# Shaping a minibinder against a bacterial esterase

The target was an esterase from Pseudomonadota. The site considered here is a mostly helical surface with a short stretch of loop alongside.

Target sequence: MAPLDSMDAYIAYAEKQAAFVSQVSLYTYIKTRAGTQWPKLFEDETYLKSMKMARWHIFGAAVADLSIYLGAMLVKRGAADARTAQDLSRQVIIRILSNYQQDDIPAKDFAEMTDEGLLRCDHADWTELAEGPAAFQPSADALIRWAPIADELKTLDEEIVRNSIHMRWINVRRDIKDNLVADAVIASA

The starting binder had 64 residues, three helices and no reliable placement on the target.

Starting sequence: MEEEIKKLKKEVDKFIRELPLSKEEISALKSGIRQLEKYVDEGKIIYIPKNISSFLAFIEENNQ

Backbone model:
């Protein structure tokens, strides 16, 4: 894996990982629940619209999770103070989500997701690095909330679905910890 | 501790079966089990995770 040694490098990586985790987590869950019916669902226009909205909400939450993780890592490694961490984390959210302003997502939903992510940055505790069971829960919450699956089934599935996306995030956080060059990221900002 | 690890292995096997996981994800779960077994073999005092959520926390703690 290439080093994460600039804001541009981190932003590209975070966008890719948020897209990957959101898509794989959602589609795997749908395919598992639909069984042999899943190809038919992926051809249904109404269902596709619901899947796109779900993927967007998971993606937006994931971008915010990864953005705050960068800021907290920079503070933990002594490369930034809390104000700088907040400012850089807001930049990650804005720069990633701006790539999607012309997507099929209604402008109101786009603005709300961006504002939610920025609000999270404004209230974050930059001395706390996201690890363990509580880490990256907003993207897991979005998956459970927005997956186009009956609420009764989601209640039964919640624990395993949360554990599955949590496992994916543990791998992503490990790769960031191993490859982030905090001083170089700050120098590029 | 042997019986607790055996129970955890069953929970991990169930987790792997219930949702498709990548080869990398499965490898990480199996590596976590091996790390627990290593600590027990070394005579270290540890708490064995009782469910998947606490096991994932153990895995992440040992990625440091």
């Amino acid at each position: 894996m290439a080093p994460l040694d600039s804001m541009d490098a981190y932003i590209a990586y975070a966008e890719k990982q948020a897209a990957f985790v959101s898509q794989v987590s959602l589609y795997t869950y749908i395919k598992t629940r639909a069984g042999t019916q899943w190809p038919k669902l992926f051809e249904d226009e109404t269902y596709l619209k619901s899947m796109k909205m779900a993927r967007w909400h998971i993606f937006g939450a994931a971008v915010a999770d990864l953005s705050i993780y960068l800021g907290a890592m920079l503070v933990k490694r002594g490369a930034a103070d809390a104000r700088t961490a907040q400012d850089l984390s807001r930049q990650v959210i804005i720069r990633i989500l701006s790539n999607y302003q012309q997507d099929d997502i209604p402008a109101k939903d786009f603005a709300e997701m961006t504002d939610e992510g920025l609000l999270r940055c404004d209230h974050a505790d930059w001395t706390e690095l996201a690890e363990g069971p509580a880490a990256f829960q907003p993207s897991a919450d979005a998956l459970i909330r927005w997956a186009p699956i009956a609420d009764e089934l989601k209640t039964l599935d919640e624990e395993i679905v949360r554990n599955s996306i949590h496992m994916r995030w543990i791998n992503v956080r490990r790769d960031i910890k191993d490859n982030l060059v905090a001083d170089a990221v700050i120098a590029s900002a | 501790m042997e019986e607790e690890i055996k129970k955890l292995k069953k929970e991990v096997d169930k987790f792997i079966r219930e949702l498709p996981l990548s080869k990398e994800e499965i490898s990480a779960l199996k590596s976590g089990i091996r790390q627990l077994e290593k600590y027990v073999d070394e005579g270290k005092i540890i708490y064995i995770p009782k469910n998947i959520s606490s096991f994932l926390a153990f895995i992440e703690e040992n990625n440091q």

All structures and binding effects described here were computed rather than measured. Each design was made from, and compared with, the best one so far, called the parent.

## Design 1

L19I+L56F+E60Q appeared detrimental to predicted binding. The edits lay in helices 1 and 3, but neither this design nor its parent docked convincingly, so contacts could not explain the decline.

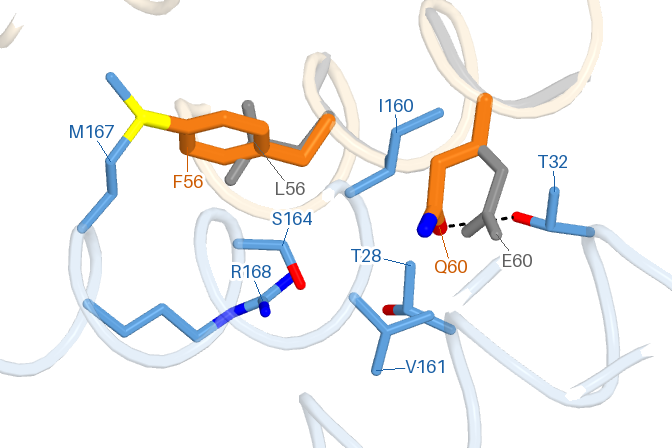
E60Q and L56F near target T28, I160 and M167, with the old binder overlaid on the new pose (old side chains gray, new orange, target residues blue). Dashes in these pictures mark polar contacts in a single prediction; only those that persist from model to model count as bonds in the text.

## Design 2

The binder bearing E25V+L29H+A57D was predicted to engage the target less tightly than the parent. These polarity changes in helices 2 and 3 again gave no interpretable interface, and the starting sequence remained the parent.

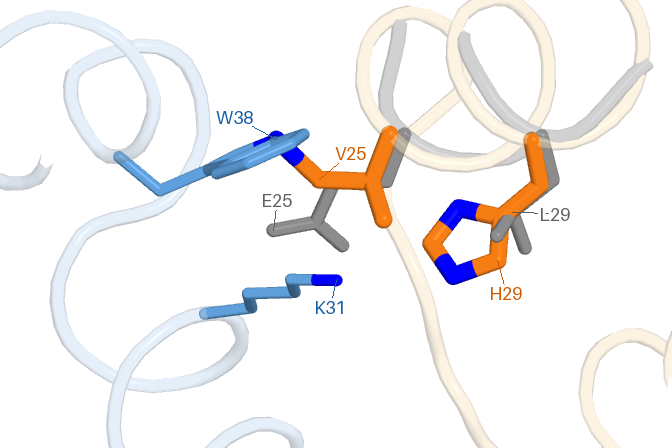
E25V and L29H near target K31 and W38, with the old binder overlaid on the new pose.

## Design 3

With L19A+A28Q in place, modelled binding was far better, and this became the parent. A defined pose emerged: in helix 1, A19 grazed target I160 and S164, while Q28 in helix 2 lay against target M167 and hydrogen-bonded to N171. The smaller alanine may have allowed a closer approach while the amide supplied a polar anchor, but their contributions were not separated.

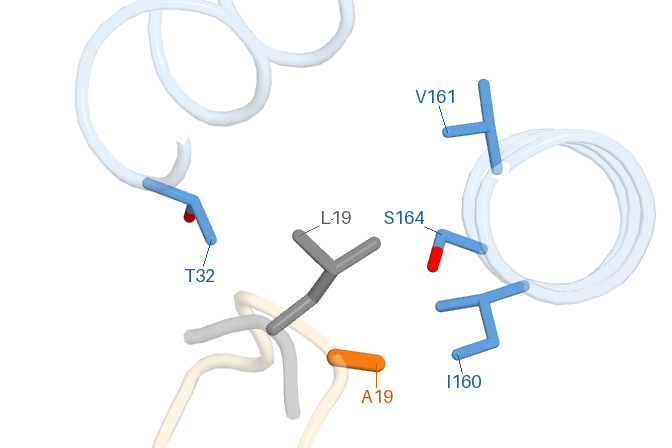
L19A beside target T32, I160, V161 and S164.

## Design 4

After F15H+L56N, predicted affinity was far lower. In the parent, F15 in helix 1 rested on target I160 and N163, and L56 in helix 3 nestled among target N163, H166, M167 and I170. Making both more polar probably weakened hydrophobic packing, and the pose became uncertain.

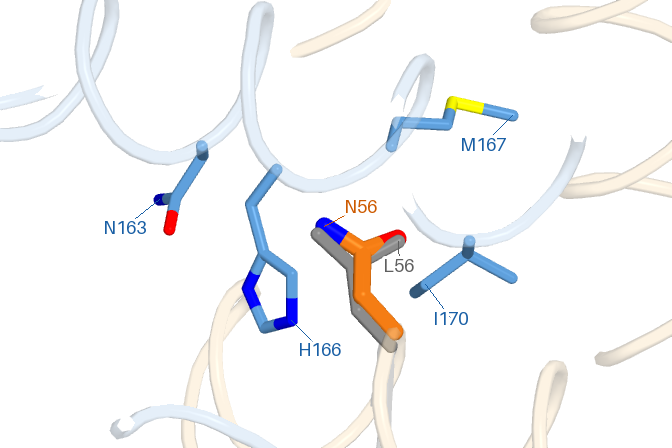
L56N overlaid on the parent's pose, among target N163, H166, M167 and I170.

## Design 5

F15V+L56M appeared strongly detrimental to computed binding. Both positions stayed hydrophobic, yet reliable docking was lost again. Valine lacks the ring's reach and methionine lacks leucine's branching, suggesting that shape mattered at one or both positions.

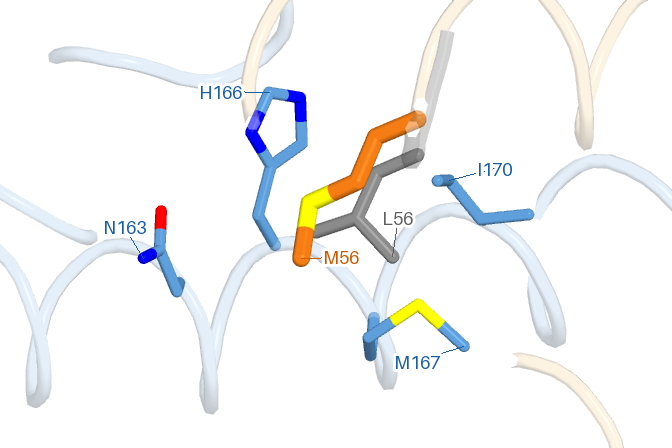
L56M among target N163, H166, M167 and I170.

## Design 6

The binder bearing P20S+Q64N was modelled as binding more tightly and became the parent. In the loop after helix 1, proline had contacted target T28 and made a backbone hydrogen bond to R168; serine instead hydrogen-bonded to target T32. Terminal N64 brushed target D178, where glutamine had no lasting partner. The new hydrogen bond may have helped, although binder E60 now sat near the like-charged target E131.

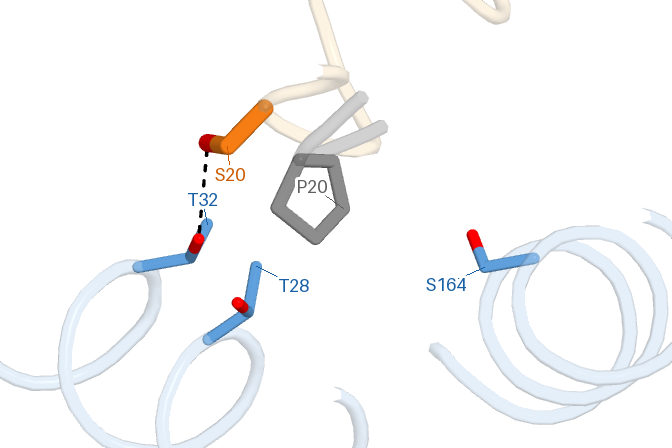
P20S beside target T28, T32 and S164.

## Design 7

With S20R+L29V+L56Y in place, predicted binding was far worse. The edits replaced the serine bonded to target T32, shortened a helix 2 leucine resting on target M167, and enlarged L56, which also met that methionine. Lost contacts or crowding could explain why no dependable pose remained.

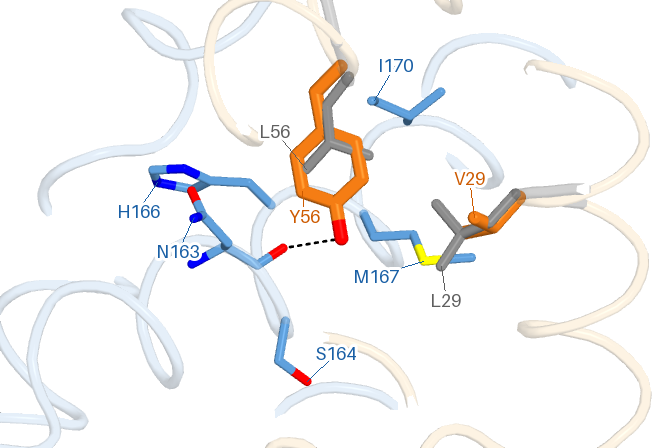
L56Y and L29V around target N163, H166, M167 and I170.

## Design 8

After E18M+S53L, expected affinity fell sharply. E18 in helix 1 had leaned on target I160, while S53 in helix 3 had skimmed target P133, N163 and H166. Leucine may have been too bulky there, but the design had no trustworthy placement to confirm this.

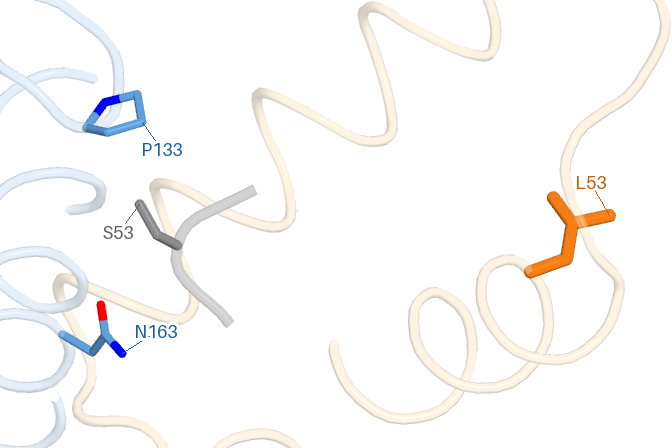
S53L overlaid on the parent's pose, beside target P133 and N163.

## Design 9

F15P+S53T+E60A appeared very damaging to modelled binding, and the pose became unresolved. Binder E60 in helix 3 had contacted target E131 and I170, hydrogen-bonded to the G132 backbone and formed a salt bridge with R173. Alanine could supply neither polar interaction, while proline removed the F15 ring and probably disturbed helix 1.

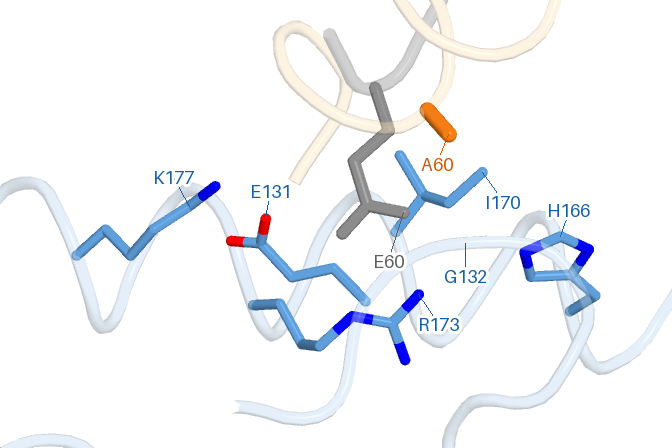
E60A overlaid on the parent's pose, near target E131, G132, I170 and R173.

## Design 10

The binder bearing L56W+E60M was predicted to hold the target far less tightly and had no settled pose. Tryptophan probably overfilled the space by target H166 and M167, and methionine could not replace the charge pairing with target R173.

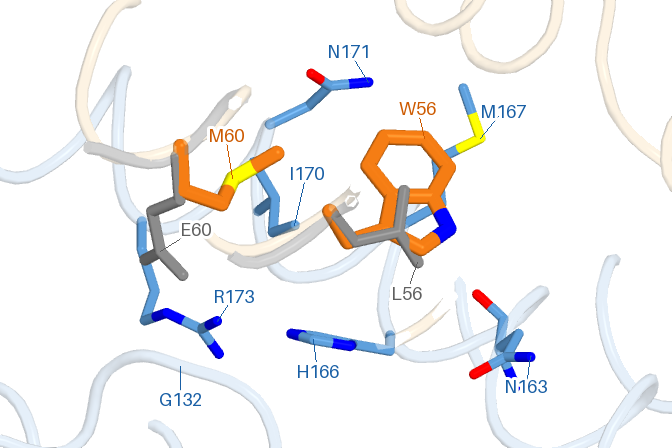
E60M and L56W overlaid on the parent's pose, near target H166, M167, I170 and R173.

## Design 11

With I52V+N63D in place, computed binding improved, and both edits were carried forward. V52 in helix 3 preserved isoleucine's contact with target N163. Near the binder's C terminus, D63 stayed against target R174 and added a salt bridge to it. That charge pair seemed the likelier cause, though it was not tested alone.

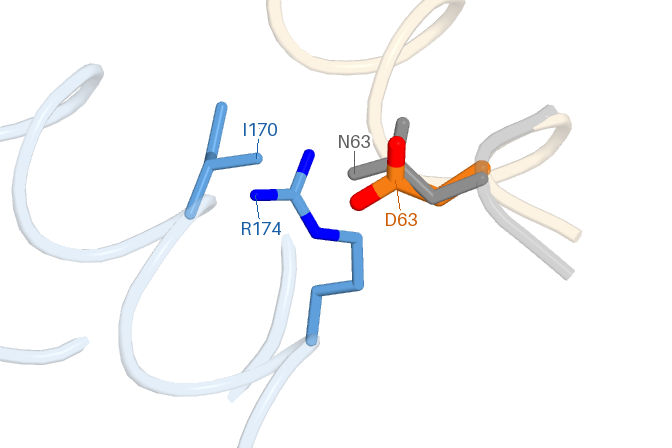
N63D beside target I170 and R174.

## Design 12

After R34E+A57N+E60D, predicted affinity was much lower. Binder position 34 in helix 2 remained off the interface, and position 57 in helix 3 still met target P133. The shorter D60 lost packing against target E131, but kept its links to G132, I170 and R173 and added a salt bridge to K177. These modest changes did not explain so large a loss.

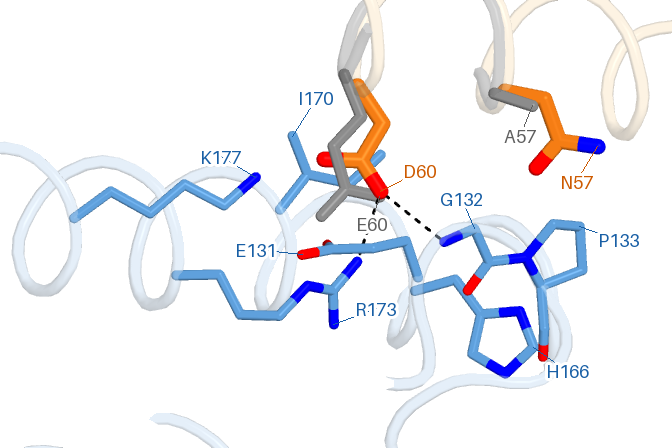
E60D and A57N near target E131, P133, R173 and K177.

## Design 13

E25P+L56M appeared highly detrimental to predicted binding, leaving no credible docking. E25 in helix 2 had lain against target M167 and formed a salt bridge with R168. Proline removed that charge and may have distorted the helix, while methionine again displaced the branched leucine facing target N163, H166 and M167.

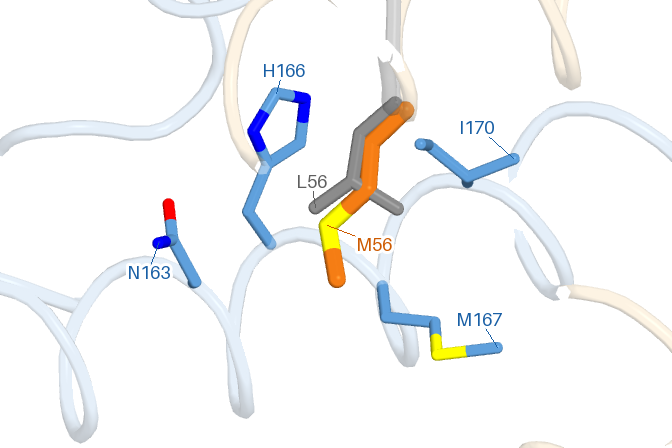
L56M overlaid on the parent's pose, among target N163, H166, M167 and I170.

## Design 14

The binder bearing S20G+E60D was expected to engage the target less tightly. Glycine gave up the hydrogen bond to target T32, leaving only glancing contacts. D60 lost packing against target E131 and switched its salt bridge from R173 to K177. Either the missing hydroxyl or the shorter acid could have been responsible.

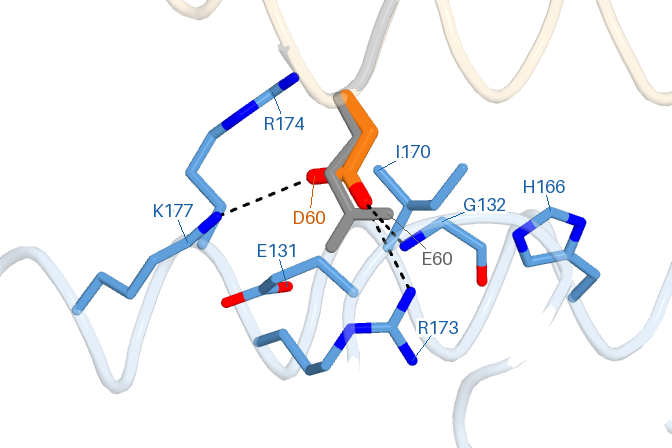
E60D near target E131, G132, R173 and K177.

## Design 15

With I16A+I46K+A57N in place, modelled binding was better, and this became the parent. Neither binder position 16 in helix 1 nor loop position 46 touched the target consistently, before or after. N57 traded alanine's packing on target P133 for light contact with G132, P133 and H166, and binder E60 stopped packing against target E131. The contacts offered no clear explanation, particularly as A57N had also featured in the unfavorable design 12.

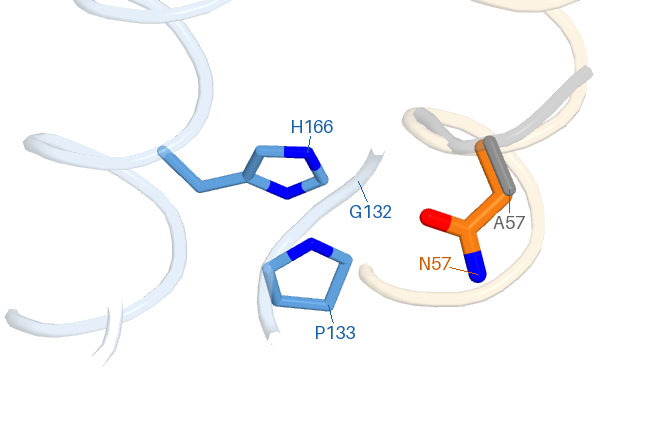
A57N beside target G132, P133 and H166.

## Design 16

After F15D+S53L, computed affinity dropped steeply and the placement became unreliable. Aspartate put a charge where the ring had covered target I160, N163 and S164, probably a poor match for the isoleucine. Leucine again added bulk where serine had only grazed target N163.

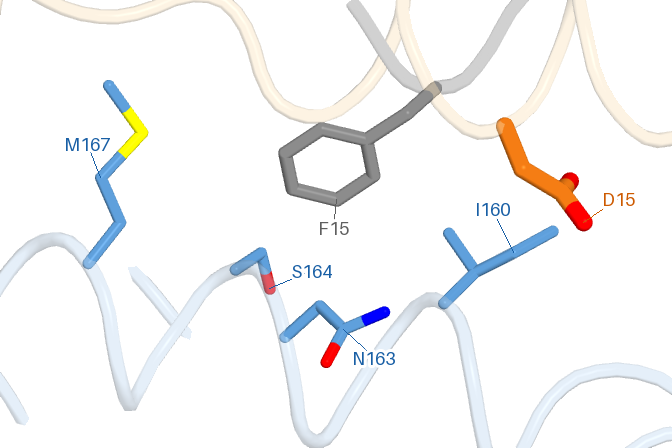
F15D overlaid on the parent's pose, near target I160, N163, S164 and M167.

## Design 17

A19L+D63K appeared severely detrimental to predicted binding. Leucine pressed on target I160 and S164, which alanine had only brushed; the pose shifted, and binder S20 lost its hydrogen bond to target T32. K63 lost both packing and the salt bridge with target R174. Added bulk and charge reversal were both plausible causes.

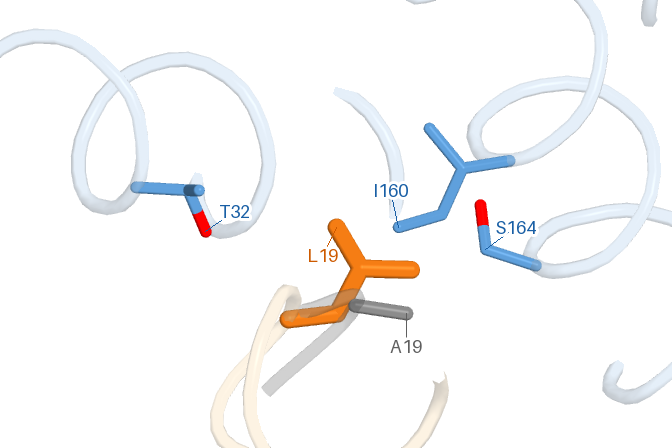
A19L beside target T32, I160 and S164.

## Design 18

The binder bearing S20K+Q28T was predicted to bind less tightly than the parent. Lysine lay along target T28 and T32 without serine's hydrogen bond, whereas the new threonine preserved glutamine's interactions with target M167 and N171. Target M167 also gained contact with binder L21 and lost it with L56. That rearrangement or the missing hydrogen bond may account for the decline.

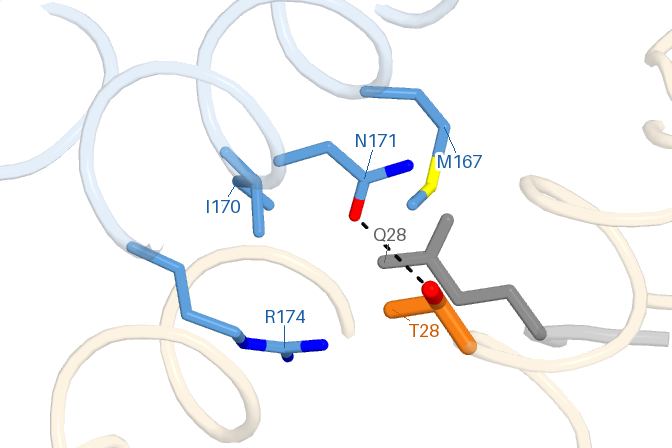
Q28T near target M167, I170, N171 and R174.

## What the target wants from a binder

Design 15 was the best overall, with a confidently modelled interface and far better predicted binding than the start. It carried I16A+L19A+P20S+A28Q+I46K+I52V+A57N+N63D+Q64N.

Final sequence: MEEEIKKLKKEVDKFAREASLSKEEISQLKSGIRQLEKYVDEGKIKYIPKNVSSFLNFIEENDN

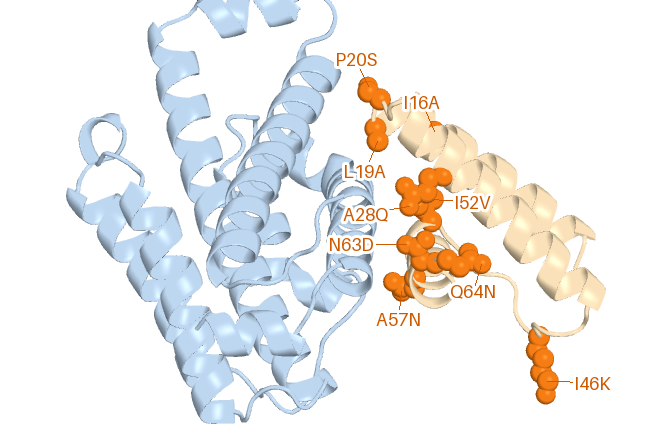
The final complex, with the target pale blue, the binder pale orange and side chains that differ from the start as orange spheres.

The predictions favored a well-fitted hydrophobic center: binder F15 on target I160, N163 and S164, binder L29 on target M167, and binder L56 among target N163, H166, M167 and I170. Binder E18 and V52 added packing on target I160 and N163, respectively.

Around that center, they favored hydrogen-bonding side chains, with binder S20 reaching target T32 and binder Q28 reaching target N171. Acids matched the target's arginines: binder E25, E60 and D63 paired with R168, R173 and R174, respectively. E60 also hydrogen-bonded to target H166 and the G132 backbone.

Because edits always came in groups, preferences at single positions remain inferences. On that footing, the predictions favored keeping binder positions 19 and 53 small, and avoiding replacements for F15, S20 or L56, prolines in the helices, a shorter or neutral side chain at 60, and a positive charge at 63.